Target: ADP-ribose pyrophosphatase from Rhodobacterales.

Target sequence: MQEVFVTGPLAWSPLLEIVSGGEMPGPTRPARLSGAGLDLGRDTCFPPLVPWSEGAADGILVDVPERILFDRVEFFAAVLGLTPVPKHIEVNGESLAAIAFLGDTDSVAGPAWDEAGWSARWGAIALGAATEIMAYFGRKDAREVQAHLQMVLARAAARAAAANTPPATVRSATPSSEVDEAAQELSHAGFFLTRTHSLRHPVFDGHVSPLLRREVFVATDAAIVLPYDPVRDRLLLVEQFRMGPYGRGDPLPFVLEPVAGRVDAGETPEATAQREAWEEAGLRLTGLEHMTSHYCSPGCSTEFYHCYLGLTDLPDMEKGRGGLETENEDIRTHVLSFDRAMELIESGEANIGPLVLMLLWLQRERPRLRSAS

Starting minibinder: VVTFDLADLGGLSDDEILAKARKALDEIEKHGAPDEEDILLRIENALANLKDPGSPEAAELKARVRQRMNQWKV

Co-folded model of the target and the binder:
């Protein structure tokens, strides 16, 4: 029997149940820890509990009867950079010894913990992240998982965003809850994540499929932006080496693309588009117009792209706006006329799916965009 | 040769962490590394946990990490 104090996200029962293997790890009582507080000074999914002499944290005391349940909680805490520390916890006016999980010193006090506000913003991401983290329990060291936490969070954010599904007026409205999933396992977990699902799904004649085994690349959402100057009728492309063409055996594996980047947890695709335009091309966008949001390769990948037109000035045909502020030897930019870019589609030199789609979108919308400028 | 171990960051100031991250990134950009994708993710995590993650140097290093990582995806 081990007494454990948890607060913040980990005191939220849906999260603690996932961490503990599907059920609460034991009986709970309301509790308070003095001399510590949640670091709420930054916008993050998992604010750490830190030492703070003037602080206090409200949470729960959990009676954990089984060592394996404690080991699961300790693993999750360790992935978050928290370590077990003996503390005295206030419960019903009494002081009890318990283990709490604390991060580094020098907390900045924030507002009071608001579980409802936090769960509305972060709850789905936290549950998805915890599900992946705990899939590594007994398979990876907690420090190894901690090192990749930002990617884990980005994958969880993509999963959470997927709930905002478009209408079903032609496609089937059959919900994912009608899929009978027997098993799910990590097939590869490095920089890329591959998952294998064993499942039965509805088929169109009204019966259910046989048990199927299917592999999927589990990725993040990305924001993709085509910088366009409607006054000068110019756009900016990025050129770089890509593993897809190289791995396919393309003898020329450098490709032309729009600006693109990963949507981080807690960031909108619009904010990502602005950030990536600045980071990759040194461009400050003056307008952002959504083109499409779409799956890239639905047969094999969870990748989902949010595509935007980025309005900007491109006064120099050999440089971006005012030239590039940083140079990356692996990436080159090109400022092209719209007509030149369309010639590249015709020749096949522009052959990246988002680029082709976005140039055709621009062709359709270009008269409107140019008249408004 | 290139390493970036989160266990070595305890007690360090933001400036000390940024210096370690910059050194690792400089080496990766110049010579590559067999496990650079893991090192890049470690740097990303450390930068996310700085006391002032919005500082100009933190923003620069984050952008360099993203640019390198974008070579594999997106």
């Amino acid at each position: 029997m081990q007494e454990v104090f948890v607060t913040g996200p980990l005191a939220w029962s849906p999260l603690l149940e996932i961490v503990s293997g599907g059920e609460m790890p034991g009986p709970t009582r309301p509790a308070r820890l003095s001399g510590a507080g949640l670091d709420l000074g930054r916008d993050t999914c998992f604010p750490p509990l830190v030492p703070w002499s003037e602080g206090a944290a409200d949470g729960i005391l959990v009676d954990v009867p089984e060592r394996i349940l404690f080991d699961r909680v300790e693993f999750f805490a360790a992935v978050l950079g928290l370590t077990p520390v003996p503390k005295h916890i206030e419960v019903n006016g009494e002081s009890l010894a318990a283990i709490a999980f604390l991060g580094d010193t020098d907390s900045v006090a924030g507002p009071a913990w608001d579980e409802a506000g936090w769960s509305a913003r972060w709850g789905a991401i936290a549950l998805g992240a915890a599900t992946e983290i705990m899939a590594y329990f007994g398979r990876k060291d907690a420090r190894e998982v901690q090192a990749h936490l930002q990617m884990v969070l980005a994958r969880a954010a993509a999963r959470a965003a997927a709930a905002n599904t478009p209408p079903a007026t032609v496609r089937s409205a059959t919900p994912s809850s009608e899929v009978d999933e027997a098993a799910q396992e990590l097939s590869h977990a490095g920089f890329f994540l591959t998952r294998t699902h064993s499942l039965r799904h509805p088929v169109f004649d009204g019966h259910v499929s046989p048990l199927l085994r299917r592999e999927v690349f589990v990725a993040t959402d990305a924001a993709i932006v085509l910088p366009y100057d409607p006054v000068r009728d110019r756009l900016l492309l990025v050129e770089q080496f890509r593993m897809g063409p190289y791995g396919r055996g393309d003898p020329l594996p450098f490709v032309l693309e729009p600006v693109a980047g990963r949507v981080d947890a807690g960031e909108t695709p619009e904010a990502t588009a602005q950030r990536e335009a600045w980071e990759e091309a040194g461009l400050r966008l003056t307008g952002l117009e959504h083109m499409t949001s779409h799956y890239c390769s639905p047969g094999c990948s969870t990748e989902f792209y949010h595509c935007y037109l980025g309005l900007t000035d491109l006064p120099d045909m050999e440089k971006g706006r005012g030239g590039l502020e940083t140079e990356n030897e692996d990436i080159r930019t090109h400022v092209l006329s719209f007509d030149r870019a369309m010639e590249l589609i015709e020749s096949g030199e522009a052959n990246i799916g988002p680029l082709v789609l976005m140039l055709l979108w621009l062709q359709r919308e270009r008269p409107r965009l140019r008249s408004a400028s | 040769v290139v390493t970036f171990d989160l266990a070595d960051l305890g007690g360090l100031s933001d400036d000390e962490i940024l210096a370690k991250a910059r050194k690792a990134l400089d080496e990766i950009e110049k010579h590559g590394a067999p496990d650079e994708e893991d090192i890049l993710l470690r740097i990303e995590n450390a930068l996310a946990n700085l006391k002032d993650p919005g500082s100009p140097e933190a923003a620069e290093l984050k952008a360099r990490v993203r640019q390198r990582m974008n070579q594999w995806k997106v």

All structures were predicted, and every binding outcome was computed from them rather than measured.

## Variant 1: Q67R

Binder Q67, in helix 3, hydrogen-bonded to target N328 and the backbone of E279. Checked in silico, Q67R looked like an upgrade and became the baseline. The arginine only grazed those residues, so the contacts did not explain the gain.

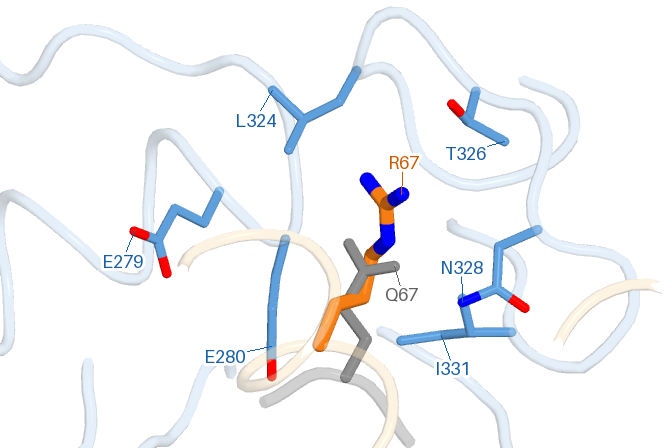
Q67R near target E279, E280 and N328, with the old side chain gray, the new one orange and target residues blue. These views use one predicted model apiece and draw its polar contacts as dashes; the text counts only contacts that most of the models share.

## Variant 2: D38S

D38, in the binder's helix 2, hydrogen-bonded to target H148. Computed binding for D38S was far weaker, and the baseline stood. The complex could not be modelled reliably, which left the cause uncertain.

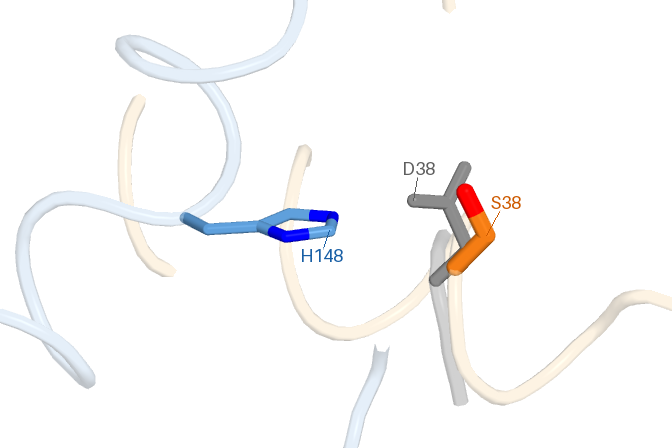
D38S beside target H148.

## Variant 3: H31G/W72I

Binder loop residue H31 had no consistent target contact, while W72 in helix 3 rested against target F191. Following H31G/W72I, predicted binding was enhanced, and both changes were kept. I72 still met F191, suggesting that a smaller hydrophobic group sufficed, and binder K51 gained a salt bridge to target D106. Neither change could be credited alone.

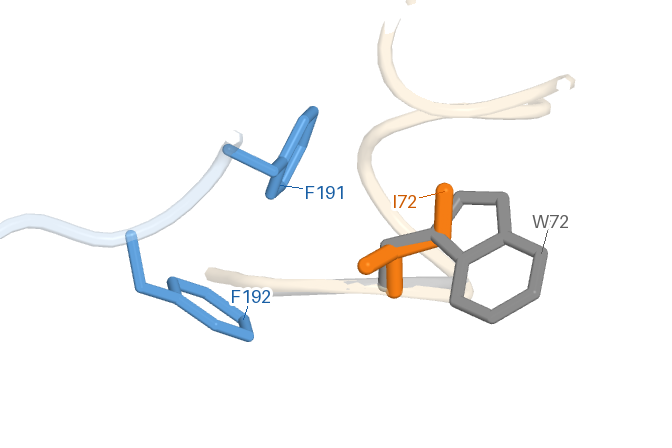
W72I beside target F191 and F192.

## Variant 4: E44N/P53E

Binder E44, in helix 2, lay against target Q150 and formed a salt bridge with R262, close to the like-charged D264. Binder loop residue P53 skimmed target R42. With E44N/P53E, the modelled complex showed severely impaired binding, and the pair was dropped. No dependable binding arrangement emerged. Losing the charge opposite R262 was a plausible cause, though P53E may have contributed.

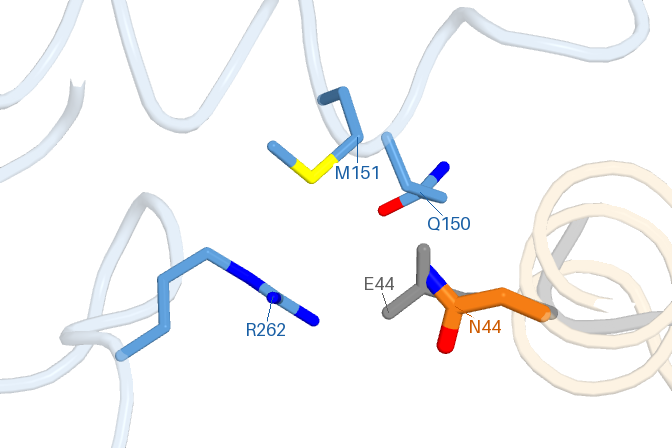
E44N with target Q150, M151 and R262.

## Variant 5: R68G/K73E

Binder R68, in helix 3, formed a salt bridge with target D330. K73, in the binder's terminal loop, touched target F192 and paired with E303. Against the baseline, R68G/K73E was predicted to leave binding about the same, and was not kept.

G68 made no lasting contact, while E73 formed a salt bridge with target R262 and a backbone hydrogen bond with R242. Other contacts shifted too, including loss of the bridge from binder K51 to target D106. Gains and losses may have cancelled.

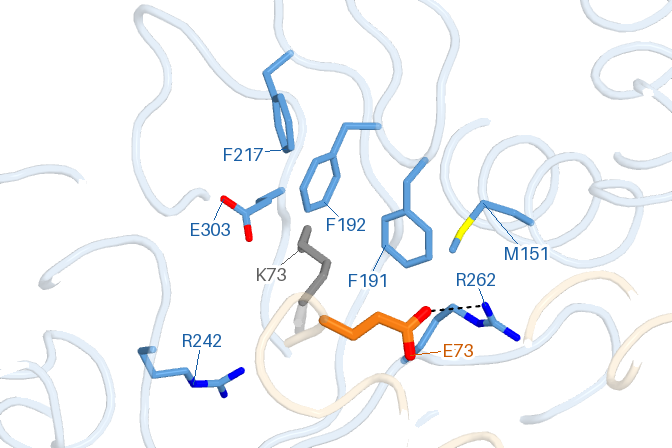
K73E among target F192, R242, R262 and E303.

## Variant 6: K73L

The baseline still had K73 against target F192 and E303. The prediction was that K73L would improve binding, and it joined the baseline. Leucine nestled against target M151, F191, F192 and R262 and made a backbone hydrogen bond with R242. Covering this largely hydrophobic patch probably outweighed the lost salt bridge. The hydrogen bond from binder D38 to target H148 also disappeared, suggesting that it was dispensable.

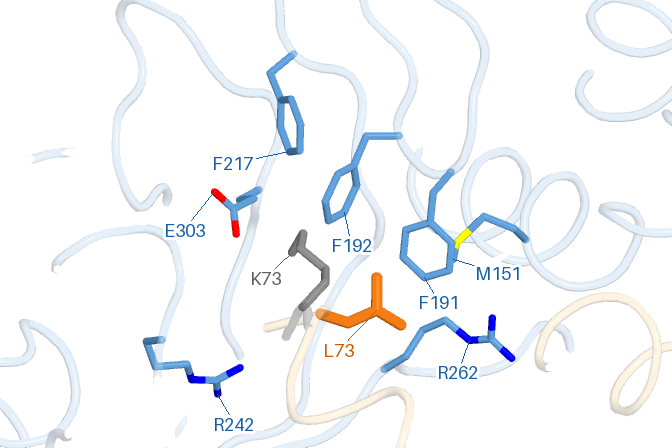
K73L among target M151, F191, F192, R242 and R262.

## Variant 7: D38P/E44D

In binder helix 2, D38 now only brushed target H148, while E44 still engaged Q150 and R262. In silico, D38P/E44D looked like a downgrade and was set aside. P38 had no stable target contact, D44 kept both partners, and binder L73 lost its backbone hydrogen bond with target R242. Proline may have strained the helix, or the shorter acid may have shifted the fit.

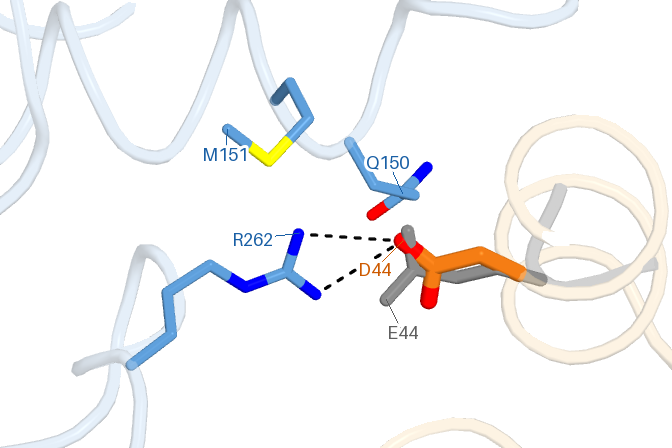
E44D with target Q150, M151 and R262.

## Variant 8: L6V/K51Y

Both positions lay in binder loops, L6 against target R143, Q146 and A147, and K51 against T105. Binding computed for L6V/K51Y was weaker, so the baseline remained. V6 reached only A147, Y51 made glancing contact with target R42 and T105, and binder N45 traded packing for hydrogen bonds. Valine's shorter reach or the loss of lysine's charge could have been responsible.

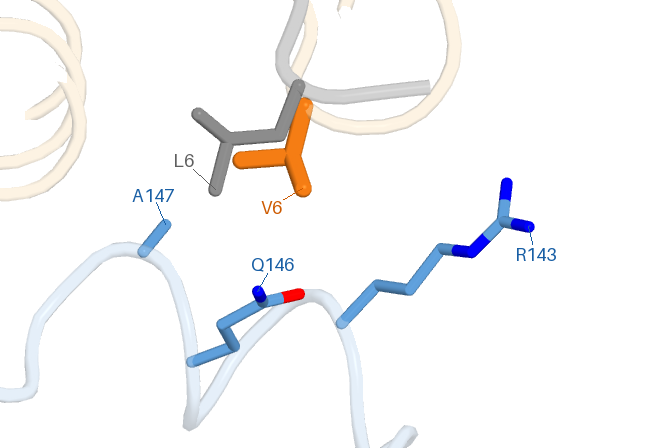
L6V beside target R143, Q146 and A147.

## Variant 9: E37Q

Binder E37, in helix 2, leaned on target F191. Following E37Q, predicted binding was essentially unaltered, and glutamate was retained. The similarly sized glutamine met the same ring, so this contact apparently did not need a charge.

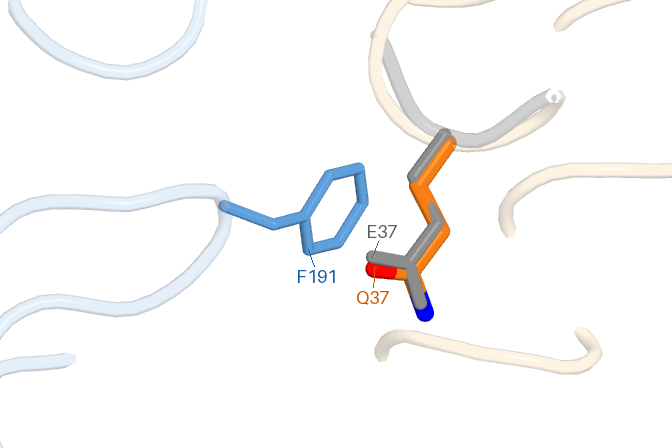
E37Q beside target F191.

## Variant 10: G10T

Binder loop residue G10 made marginal contact with target D104. With G10T, the modelled complex showed roughly unchanged binding, and the change was not adopted. Threonine was just as peripheral, which probably explained the lack of effect.

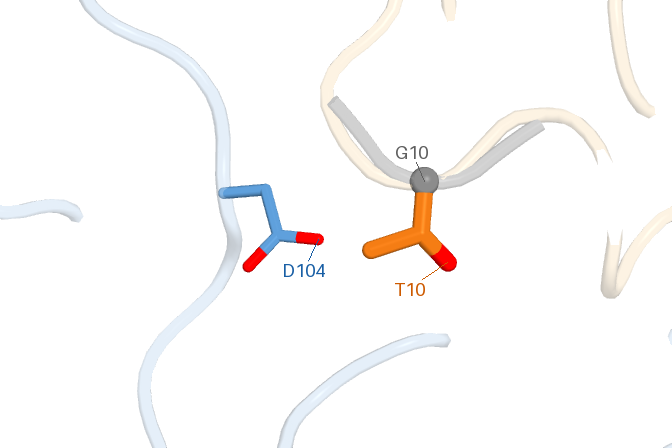
G10T near target D104.

## Variant 11: A63N/R66Q

In binder helix 3, A63 touched target E279, and R66 formed salt bridges with D264 and E279 while lying against the like-charged R275. A63N/R66Q was predicted to give a poorer binder than the baseline and was discarded. N63 still touched E279, and Q66 hydrogen-bonded to target D264 and R275. Replacing salt bridges with neutral hydrogen bonds was the likely cost, although an effect of A63N could not be excluded.

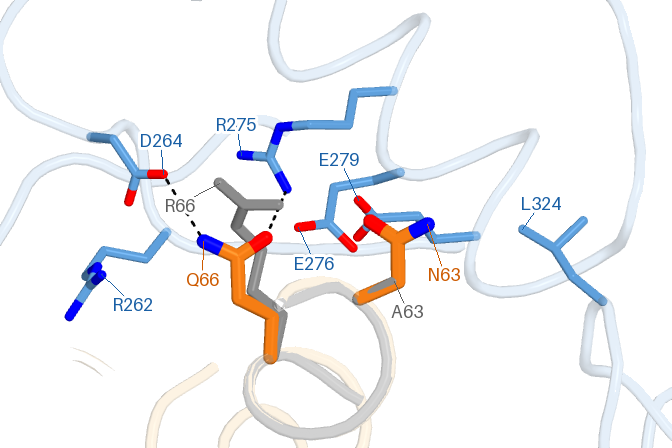
A63N/R66Q with target D264, R275, E276 and E279.

## Variant 12: A7D

Binder loop residue A7 scarcely reached target R143. Modelling indicated that A7D would leave binding largely untouched, and alanine stayed. Aspartate did form a salt bridge with R143, but at the interface edge, competition from water may have left little net benefit.

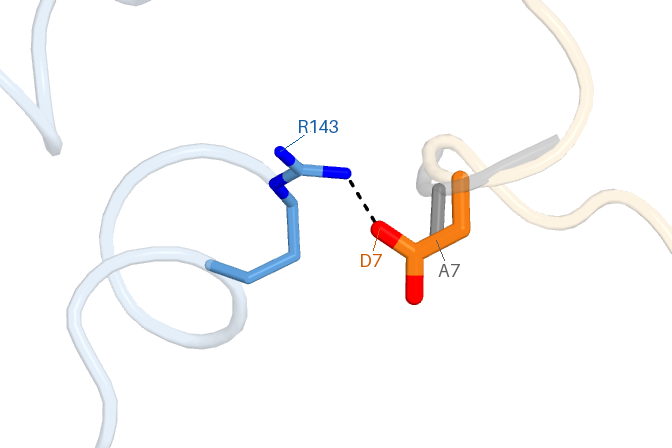
A7D beside target R143.

## Variant 13: R66E

Binder R66 bridged target D264 and E279 from helix 3. Checked computationally, R66E looked like a large downgrade and was rejected. Glutamate paired with target R275 but sat close to the acidic D264, E276 and E279. Repulsion probably dominated, consistent with the milder loss in the variant carrying neutral glutamine here.

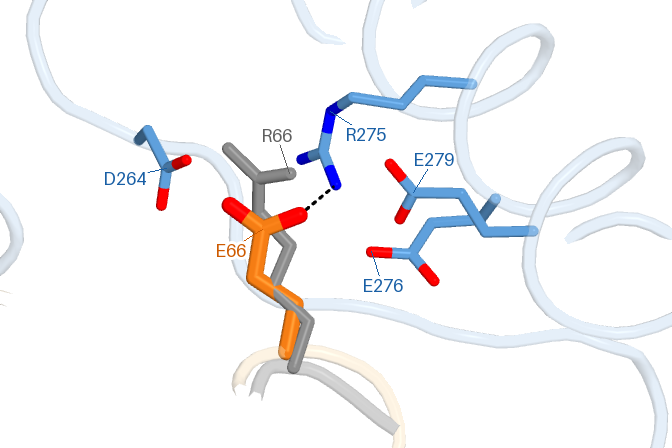
R66E among target D264, R275, E276 and E279.

## Variant 14: K51L

Binder loop residue K51 rested on target T105. Computed binding for K51L was weaker, and lysine stayed. Leucine only skirted target R42, T105 and D106. As with tyrosine, an uncharged, hydrophobic side chain seemed ill suited to this polar surface.

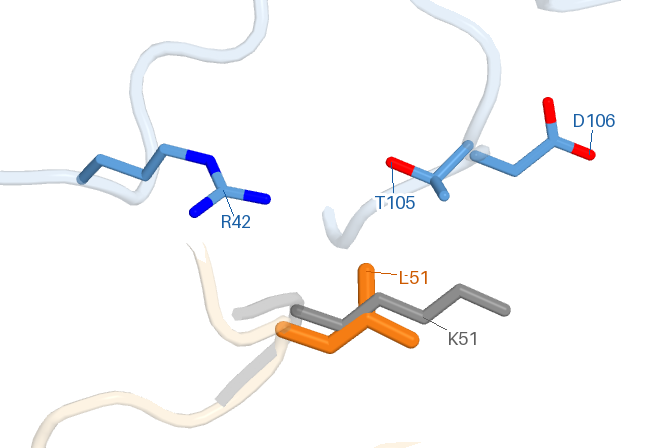
K51L near target R42, T105 and D106.

## Variant 15: E44N

Binder E44, in helix 2, contacted target Q150 and paired with R262. Following E44N alone, predicted binding was sharply reduced, and the baseline held. Asparagine kept the Q150 contact but lost the salt bridge. The binder's tail shifted too: L73 lost its contacts with target R242 and R262, and V74 left Y305 and touched R262. An acid here may hold R262 in place for the tail, and its loss could have accounted for variant 4.

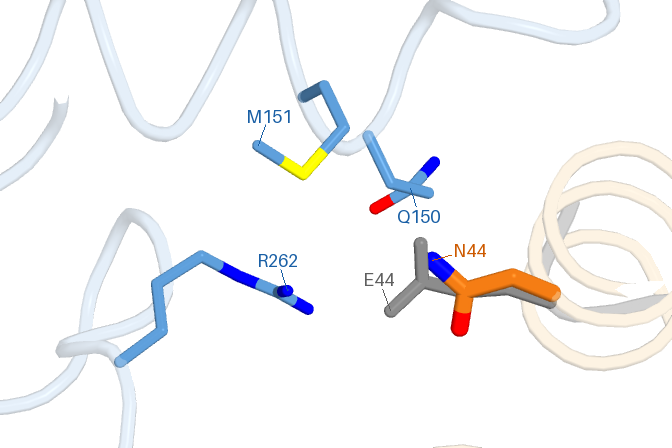
E44N beside target Q150, M151 and R262.

## Variant 16: K51R

In the baseline, loop residue K51 still lay against target T105. With K51R, the modelled complex showed about the same binding, and the change was not carried forward. Arginine preserved the T105 contact. Alongside the leucine and tyrosine variants, this suggested a preference for a long, positive side chain near target D104 and D106.

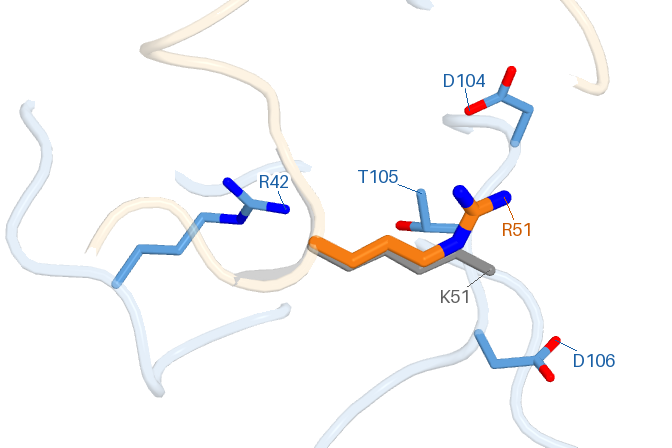
K51R with target R42, D104, T105 and D106.

## Final design

The best design carried H31G/Q67R/W72I/K73L. It was predicted to bind far better than the start, with a confidently modelled interface.

Final sequence: VVTFDLADLGGLSDDEILAKARKALDEIEKGGAPDEEDILLRIENALANLKDPGSPEAAELKARVRRRMNQILV

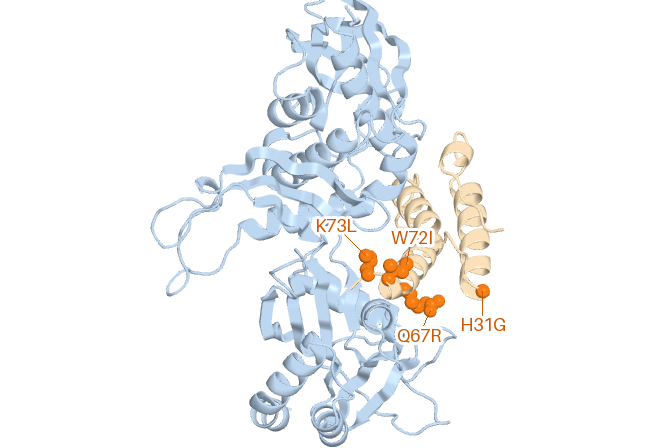
The final complex, with the target pale blue, the binder pale orange and side chains that differ from the start shown as orange spheres.

## What the predictions favored

The clearest preferences were for an acid at binder position 44, facing target R262, and a positive side chain at 66, facing target D264 and E279. At the binder's C-terminal end, leucine at 73 suited the target's M151/F191/F192 patch, with hydrophobic I72 alongside. Binder N70, Q71, L73 and V74 made backbone hydrogen bonds with target R242.

The predictions also favored lysine or arginine at binder position 51, arginine at 67 and aspartate at 38, the last two for unclear reasons. Keeping binder L6 against target R143, Q146 and A147 was supported only by a paired change. Positions 7, 10 and 37 tolerated the substitutions tried.

The changes to avoid in the binder were neutralizing 44, reversing the charge at 66, serine at 38 and a hydrophobic residue at 51. Proline at 38 and glutamine at 66 were also suspect, though neither was tested alone.